# Mutating a minibinder against MTH_1797

The binder covered a patch of strands, loops and a short helical stretch on MTH_1797, a probable S-adenosyl-L-methionine-binding protein from Euryarchaeota. This surface mixed nonpolar side chains with charged ones and exposed backbone groups.

Target sequence: MSDMEIRIRPVGVVRSPFKTRSDAPAQGRFSSEESEIHIFPEYLDAVDGLELFSHIFVLYWLHLAERNVLRVVPRGKRKKRGVFSTRAPARPNPVGLCLVELLECGEILRVRGLDALDGSPVIDIKPYYEDIDSLGF

Starting binder, 74 residues: MRISADGVMVYEYDAEELAKAMRVVARRRGIADPRSDEALQAAIAYMAGVMPPDWELTAERGDDGSVTFRWRRR

Here is the predicted structure of the unmutated complex.
């Protein structure tokens, strides 16, 4: 019990046109660029049924981000805020969250609107449910 | 997965994880014996393809039946 840790294994890797941070769009969902998500073999069965959804959430690791940051100045602001009130990549656990369009589904998922750098590890994938996830504005 | 200080990406399978990966790849590639060397090489080739092409994979077997994958950018 004294050694309990939360261990997370990536389920795949992003293949994208964004090689460096300067190549990536500020907001992925406004981008028309396509990316691939290559699923590791042991997780391929988890993709079954994902083809039924037009949109998915992708959680990925921001493997280049600084991890010892608790407060940042958000883009376009002047005052530091706690990182959990921002989507800044620098944070204790740099998990990226992106809602993307699912274009093709298989060993390789083809998506539109992902903002992850090429080679980024994928942590998890969840379907988007409009009746649950939409605020209805 | 782990990223070393020199930028090497490391991913490890224990023996059970490797066996599962081999079964999945063998099924998808039409390889009859998922325990064969052909199935192993197919699984390694699959893992080589998940990273961008300017990354080179090496795979090292452990004494305990595990495998360690290392991708290094050229």
């Amino acid at each position: 019990m004294s050694d309990m840790e939360i261990r997370i294994r990536p389920v795949g890797v992003v293949r994208s046109p964004f090689k460096t941070r300067s190549d990536a769009p500020a907001q992925g969902r406004f981008s028309s660029e396509e990316s691939e998500i290559h699923i590791f073999p042991e997780y391929l069965d988890a993709v079954d049924g994902l083809e039924l959804f037009s949109h998915i959430f992708v959680l990925y690791w921001l493997h280049l981000a600084e991890r010892n940051v608790l407060r940042v100045v958000p883009r376009g602001k002047r005052k530091k805020r706690g990182v959990f009130s921002t989507r800044a990549p620098a944070r204790p656990n740099p998990v990226g969250l992106c809602l993307v369009e699912l274009l093709e589904c298989g060993e390789i998922l083809r998506v539109r609107g992902l903002d992850a750098l090429d080679g980024s590890p994928v942590i998890d994938i969840k379907p988007y449910y409009e009746d649950i996830d939409s605020l209805g504005f | 997965m782990r990223i070393s200080a020199d930028g090497v990406m490391v991913y490890e399978y224990d023996a059970e994880e490797l066996a599962k990966a081999m079964r999945v790849v063998a099924r998808r590639r039409g390889i009859a014996d998922p325990r064969s060397d052909e199935a192993l090489q197919a699984a390694i080739a699959y893992m080589a393809g998940v990273m961008p092409p300017d990354w080179e994979l090496t795979a090292e077997r452990g004494d305990d039946g595990s495998v360690t994958f290392r991708w290094r950018r050229r």

Every statement about binding here came from a prediction, and the structures too were computed rather than measured. All mutations were in the binder, and each design was compared with its parent, the best design up to that point.

## 1. Tyr46 to Trp

Changing Tyr46 to Trp made the binder stickier toward the target in the prediction. Both residues, on the second helix, hydrogen-bonded to the target's Ile39 backbone and lay against Pro41 and Leu44, but Trp touched Glu107 instead of Phe40. The larger ring probably fitted better while still supplying a hydrogen-bond donor. This design became the parent.

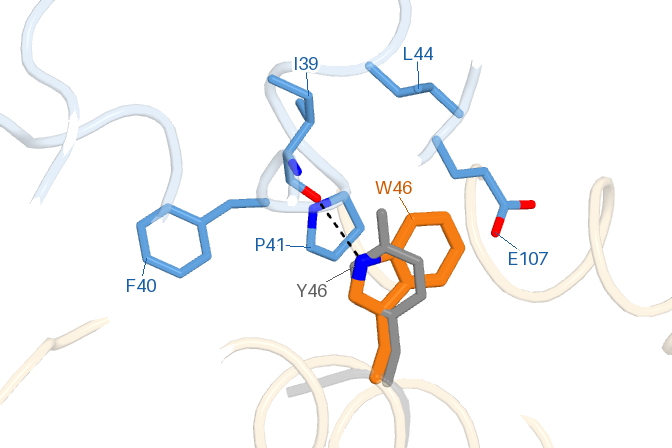
Tyr46 (old side chain, gray) to Trp (new, orange), with target residues Ile39, Phe40, Pro41, Leu44 and Glu107 (blue). In every panel, a dashed line is a polar contact in that particular model; the text follows the consensus of the predictions, so the two can differ.

## 2. Pro52 to Asp

Pro52 to Asp appeared to have little effect on predicted binding. The loop proline had rested against the target's Arg15, Asp118 and Gly119, whereas Asp made only a backbone hydrogen bond to Arg15. The binder's Asp54 gained salt bridges to target Arg15 and Lys19 but approached the like-charged Asp118. Gains and losses may have cancelled, and Pro stayed.

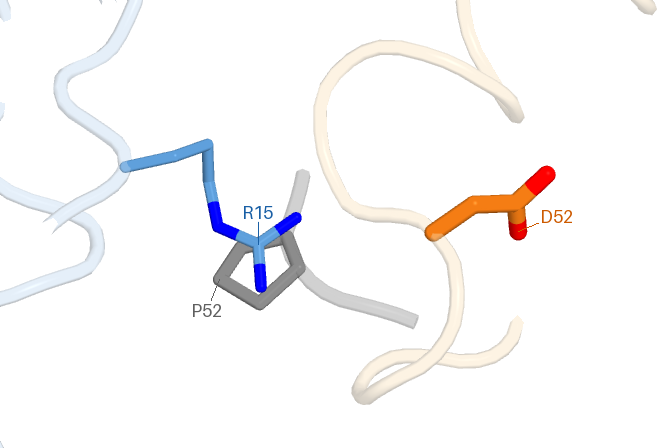
Pro52 to Asp beside target Arg15, with the old binder laid onto the new pose.

## 3. Met1 to Phe and Ile3 to Asn

Grafting Met1 to Phe and Ile3 to Asn onto the parent left its modelled grip about the same. Phe kept the terminal contacts with the target's Pro10 and Pro121 but missed Phe40. On the first strand, Asn only grazed target His63, where Ile had packed. Neither mutation was kept.

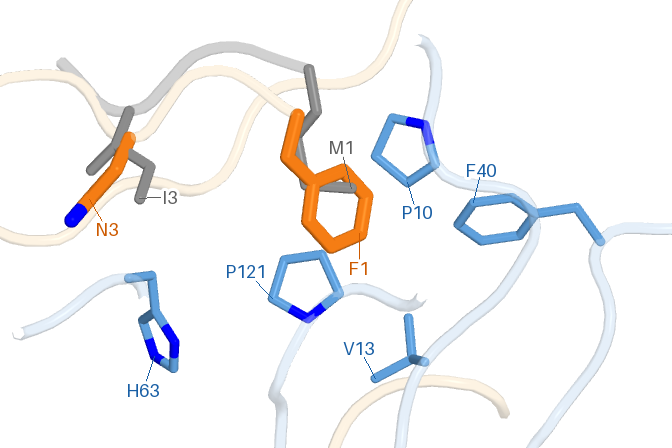
Met1 to Phe and Ile3 to Asn, with target Pro10, Val13, Phe40, His63 and Pro121.

## 4. Val50 to Ala

With Val50 changed to Ala, the design was predicted to bind more readily. At the end of the second helix, Ala still touched the target's Val13 and His38 but no longer Phe40. The binder's Met9 and Trp55 gained contacts with target Pro121 and Gly119, respectively, suggesting that a smaller side chain let other residues settle closer. Ala was carried forward.

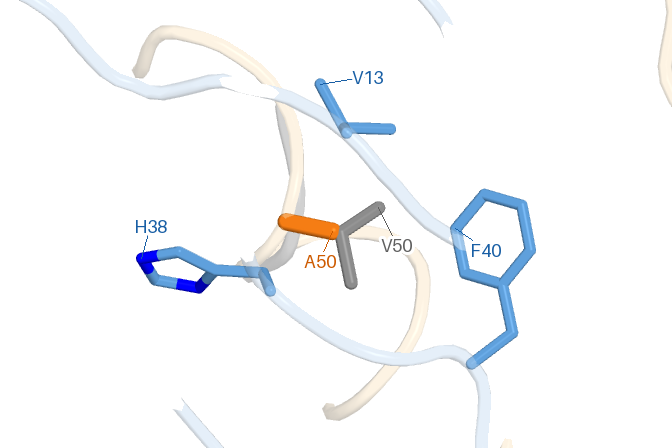
Val50 to Ala, with target Val13, His38 and Phe40.

## 5. Tyr11 to Ile

Tyr11 to Ile rendered the modelled binder less sticky. From the second strand, Tyr had lain against the target's Arg9, Pro10 and Phe40 and hydrogen-bonded to Arg9, Glu42 and the Pro10 backbone. Ile retained only the packing with Pro10 and Phe40, presumably for lack of the ring's reach and hydroxyl. Tyr stayed.

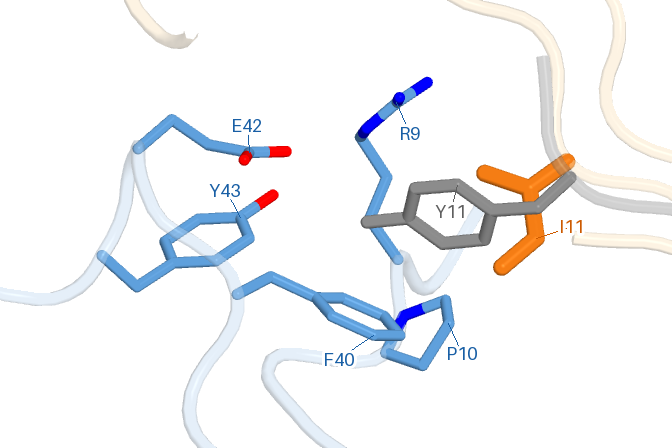
Tyr11 to Ile, with target Arg9, Pro10, Phe40, Glu42 and Tyr43.

## 6. Met9 to Phe

Met9 to Phe seemed to make no real difference to computed binding. Both side chains reached from the second strand to the target's His63 and Pro121, so either a flexible or an aromatic nonpolar group apparently served. The parent was unchanged.

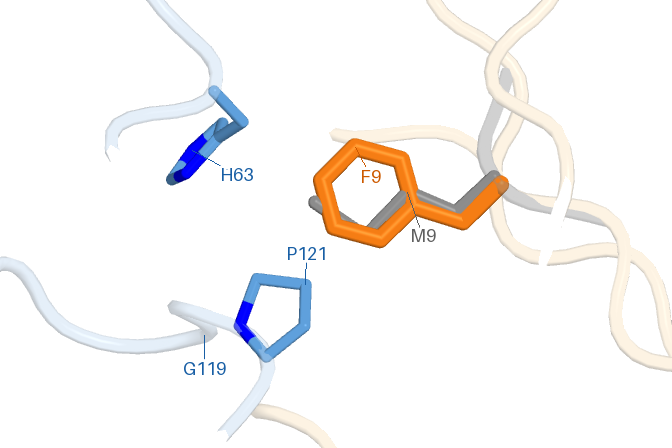
Met9 to Phe, with target His63, Gly119 and Pro121.

## 7. Met51 to Glu

Introducing Met51 to Glu greatly loosened the parent's predicted grip. This loop residue kept its backbone hydrogen bond to the target's Arg15 but lost contact with Val13, and the binder's Asp54 moved near target Asp118. Placing a carboxylate by a nonpolar patch, with other acids nearby, was probably costly. The design was dropped.

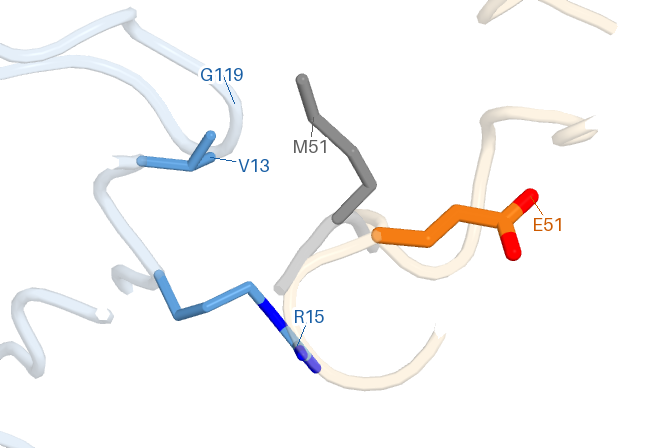
Met51 to Glu, with target Val13, Arg15 and Gly119.

## 8. Met1 to Tyr and Met51 to Asn

Carrying Met1 to Tyr and Met51 to Asn, the design was expected to bind far less readily. The contacts did not explain this: Tyr still touched the target's Pro10 and Pro121, and Asn still met Val13 and Arg15. A need for nonpolar character at binder position 51 would fit design 7 too, but neither mutation was tested alone. Both were discarded.

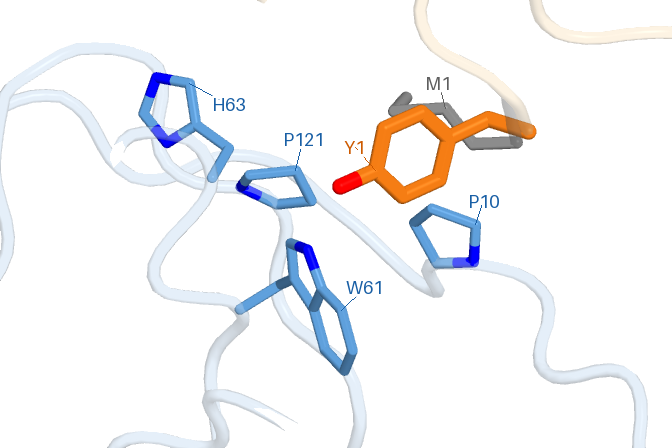
Met1 to Tyr, with target Pro10, Trp61, His63 and Pro121.

## 9. Tyr11 to Val

Tyr11 to Val left the binder less sticky in the prediction. Val touched only the target's Pro10, giving up Tyr's hydrogen bonds and its packing with Arg9 and Phe40. As with Ile, a short branched side chain seemed unable to replace the phenol ring, and the parent stood.

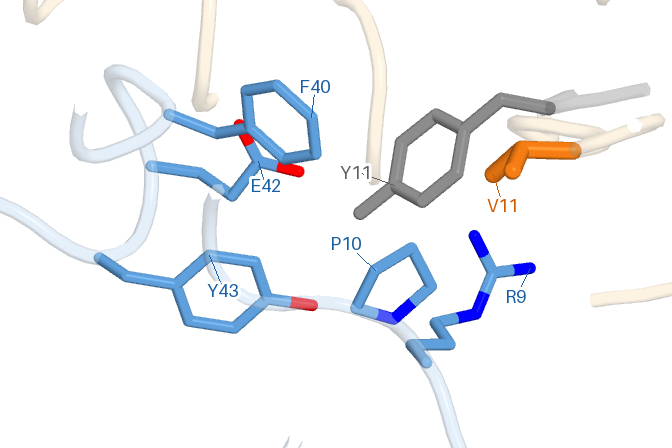
Tyr11 to Val, with target Arg9, Pro10, Phe40, Glu42 and Tyr43.

## 10. Glu17 to Asp

Glu17 to Asp appeared neither to improve nor to impair modelled binding. Either acid formed a salt bridge from the first helix to the target's Arg9, whose flexible side chain could plausibly accommodate the shorter partner. Asp was not adopted.

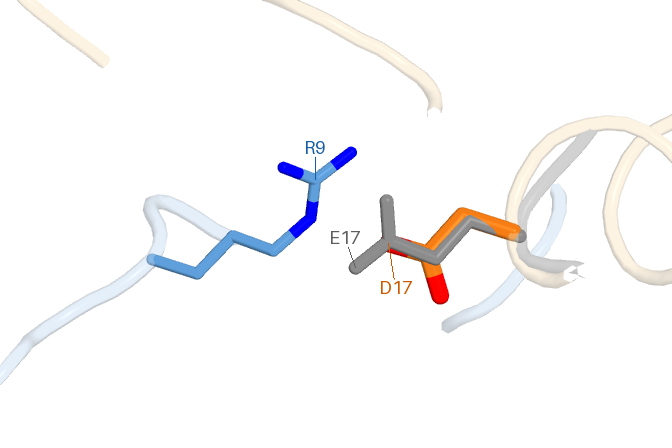
Glu17 to Asp, with target Arg9.

## 11. Glu17 to Gln and Ala43 to Phe

Adding Glu17 to Gln and Ala43 to Phe tightened the parent's computed grip. Gln replaced the salt bridge to the target's Arg9 with a hydrogen bond. On the second helix, Phe reached target Pro41, where Ala had made no lasting contact. The binder's Met51 also gained contact with target Gly119, although Tyr11 lost its hydrogen bonds to target Arg9 and Glu42. Aromatic rings often pack well against proline, but neither mutation could be credited alone. Both were carried forward.

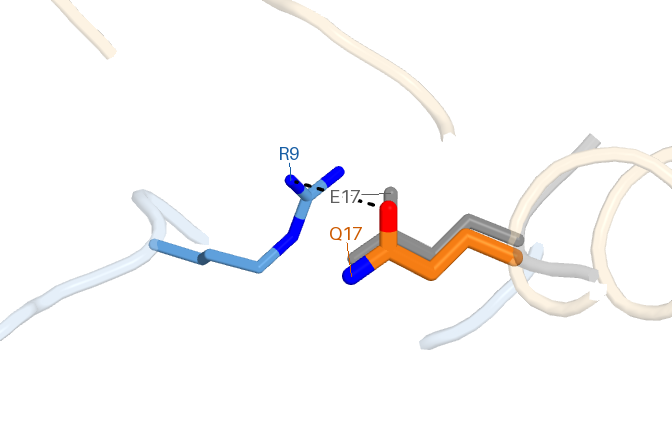
Glu17 to Gln, with target Arg9.

## 12. Gln17 to Glu and Ala21 to Asn

After Gln17 to Glu and Ala21 to Asn, the design was predicted to bind much less readily. Glu restored the salt bridge to the target's Arg9. Asn, also on the first helix, added hydrogen bonds to target Glu42, but the binder's Tyr13 lost its hold on that residue. Asn may have displaced a better partner, though its effect was not isolated. The pair was dropped.

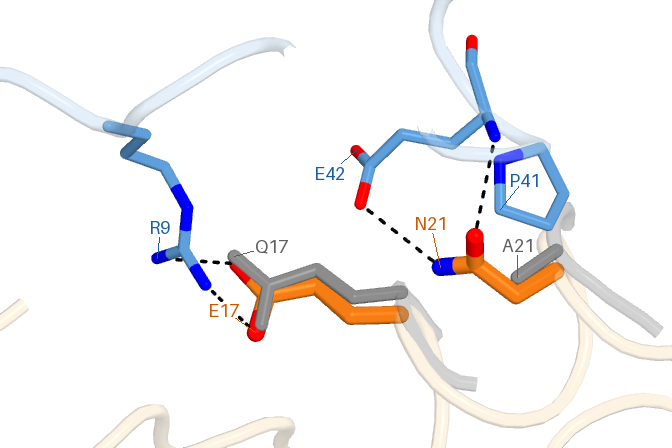
Ala21 to Asn and Gln17 to Glu, with target Arg9, Pro41 and Glu42.

## 13. Met1 to Val and Arg28 to His

Met1 to Val with Arg28 to His made the modelled binder less sticky. Val gained a backbone hydrogen bond with the target's Ile8 but lost Pro121. His, on the first helix, kept target Leu44 but lost the packing and salt bridge with Glu107, as might be expected of a shorter, mostly neutral side chain. Either loss could have mattered, and the parent remained.

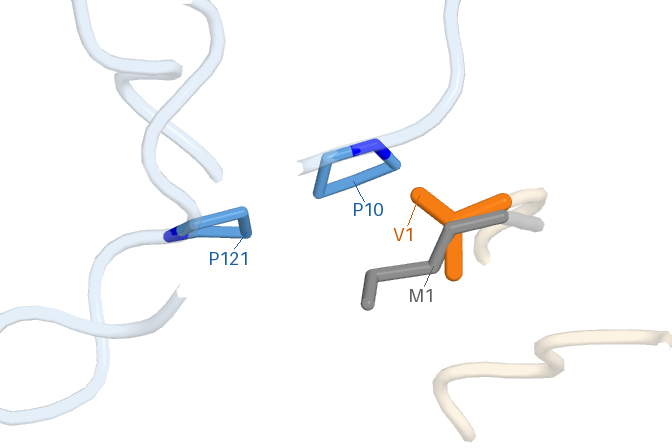
Met1 to Val, with target Pro10 and Pro121.

## 14. Met9 to Asn

Met9 to Asn appeared to impair predicted binding. Asn only brushed the target's His63 and Pro121, which Met had covered. Along the same binder strand, Tyr11 and Glu12 lost hydrogen bonds to target Pro10 and Arg9, respectively. Since Phe had been tolerated, nonpolar bulk here probably helped seat the strand. Met stayed.

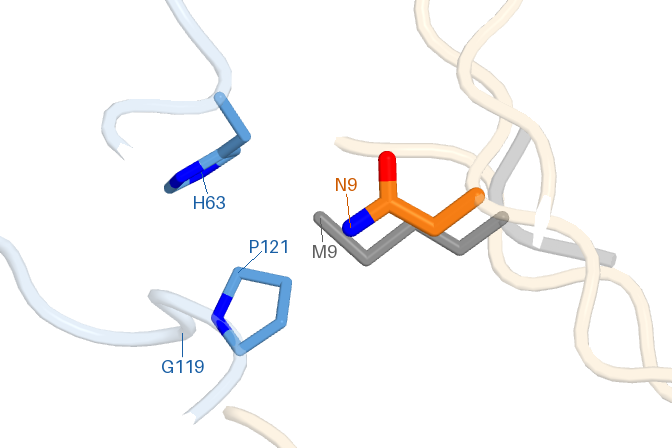
Met9 to Asn, with target His63, Gly119 and Pro121.

## 15. Glu12 to Met

Grafting Glu12 to Met onto the parent loosened its computed grip. Glu's backbone had hydrogen-bonded to the target's Arg9, while Met made no persistent contact. Met offers the same backbone groups, so the effect was presumably indirect, perhaps through strand position or charge. Glu was retained.

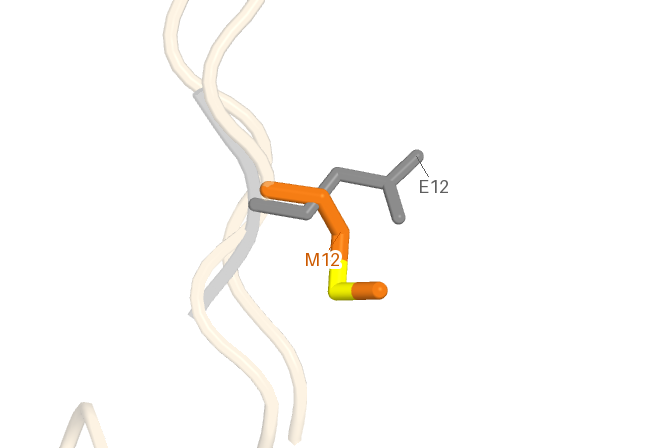
Glu12 to Met, with no target residue close enough to be drawn.

## 16. Gln17 to Ile

With Gln17 changed to Ile, the design was expected to bind much as before. Ile traded the hydrogen bond to the target's Arg9 for packing against Arg9 and Glu42. The carbon stems of these charged residues may have provided compensating nonpolar contact. The parent kept Gln.

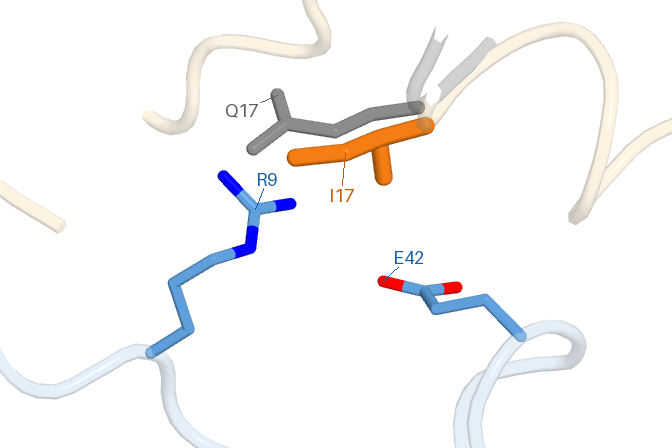
Gln17 to Ile, with target Arg9 and Glu42.

## 17. Gln17 to Trp

Gln17 to Trp rendered the binder about as sticky as its parent in the prediction. Trp gave up the hydrogen bond and spread across the target's Arg9, Glu42 and Tyr43. The broader contact brought no clear gain, suggesting a permissive position, and Trp was not kept.

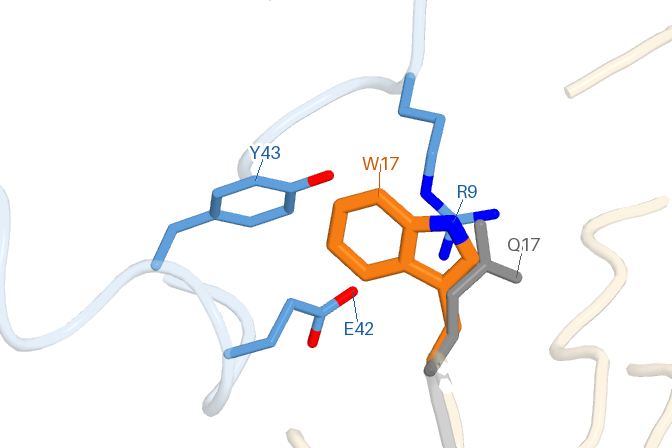
Gln17 to Trp, with target Arg9, Glu42 and Tyr43.

## The final design and what the target favored

Design 11 was the best overall, combining Glu17 to Gln, Ala43 to Phe, Tyr46 to Trp and Val50 to Ala. It was predicted to bind far better than the starting binder, and its interface was modelled with confidence.

Final sequence: MRISADGVMVYEYDAEQLAKAMRVVARRRGIADPRSDEALQAFIAWMAGAMPPDWELTAERGDDGSVTFRWRRR

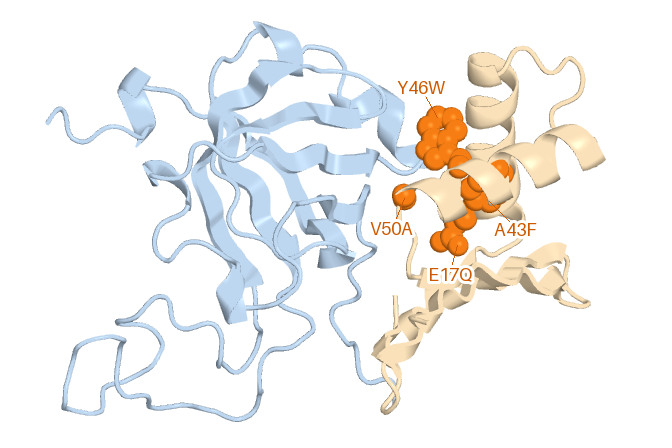
The whole final complex, with the target pale blue, the binder pale orange and the side chains that differ from the start as orange spheres.

The predictions favored nonpolar cover around the target's Pro41, supplied by the binder's Val24, Val25, Phe43 and Trp46, with Trp also bonding to the target's Ile39 backbone. Near target Val13, they favored a small Ala50 followed by a nonpolar Met51. On the binder's second strand, they preferred Met or Phe at position 9, Tyr at 11 and Glu at 12. The binder's Arg28 and Arg29 supplied positive partners for target Glu107, while position 17 accepted varied chemistry.

The predictions argued against short branched residues at binder position 11, Asn at 9, Met at 12 and Glu at 51. With less certainty, because each came with another mutation, they also disfavored Asn in place of Ala21 or Met51, and His in place of Arg28.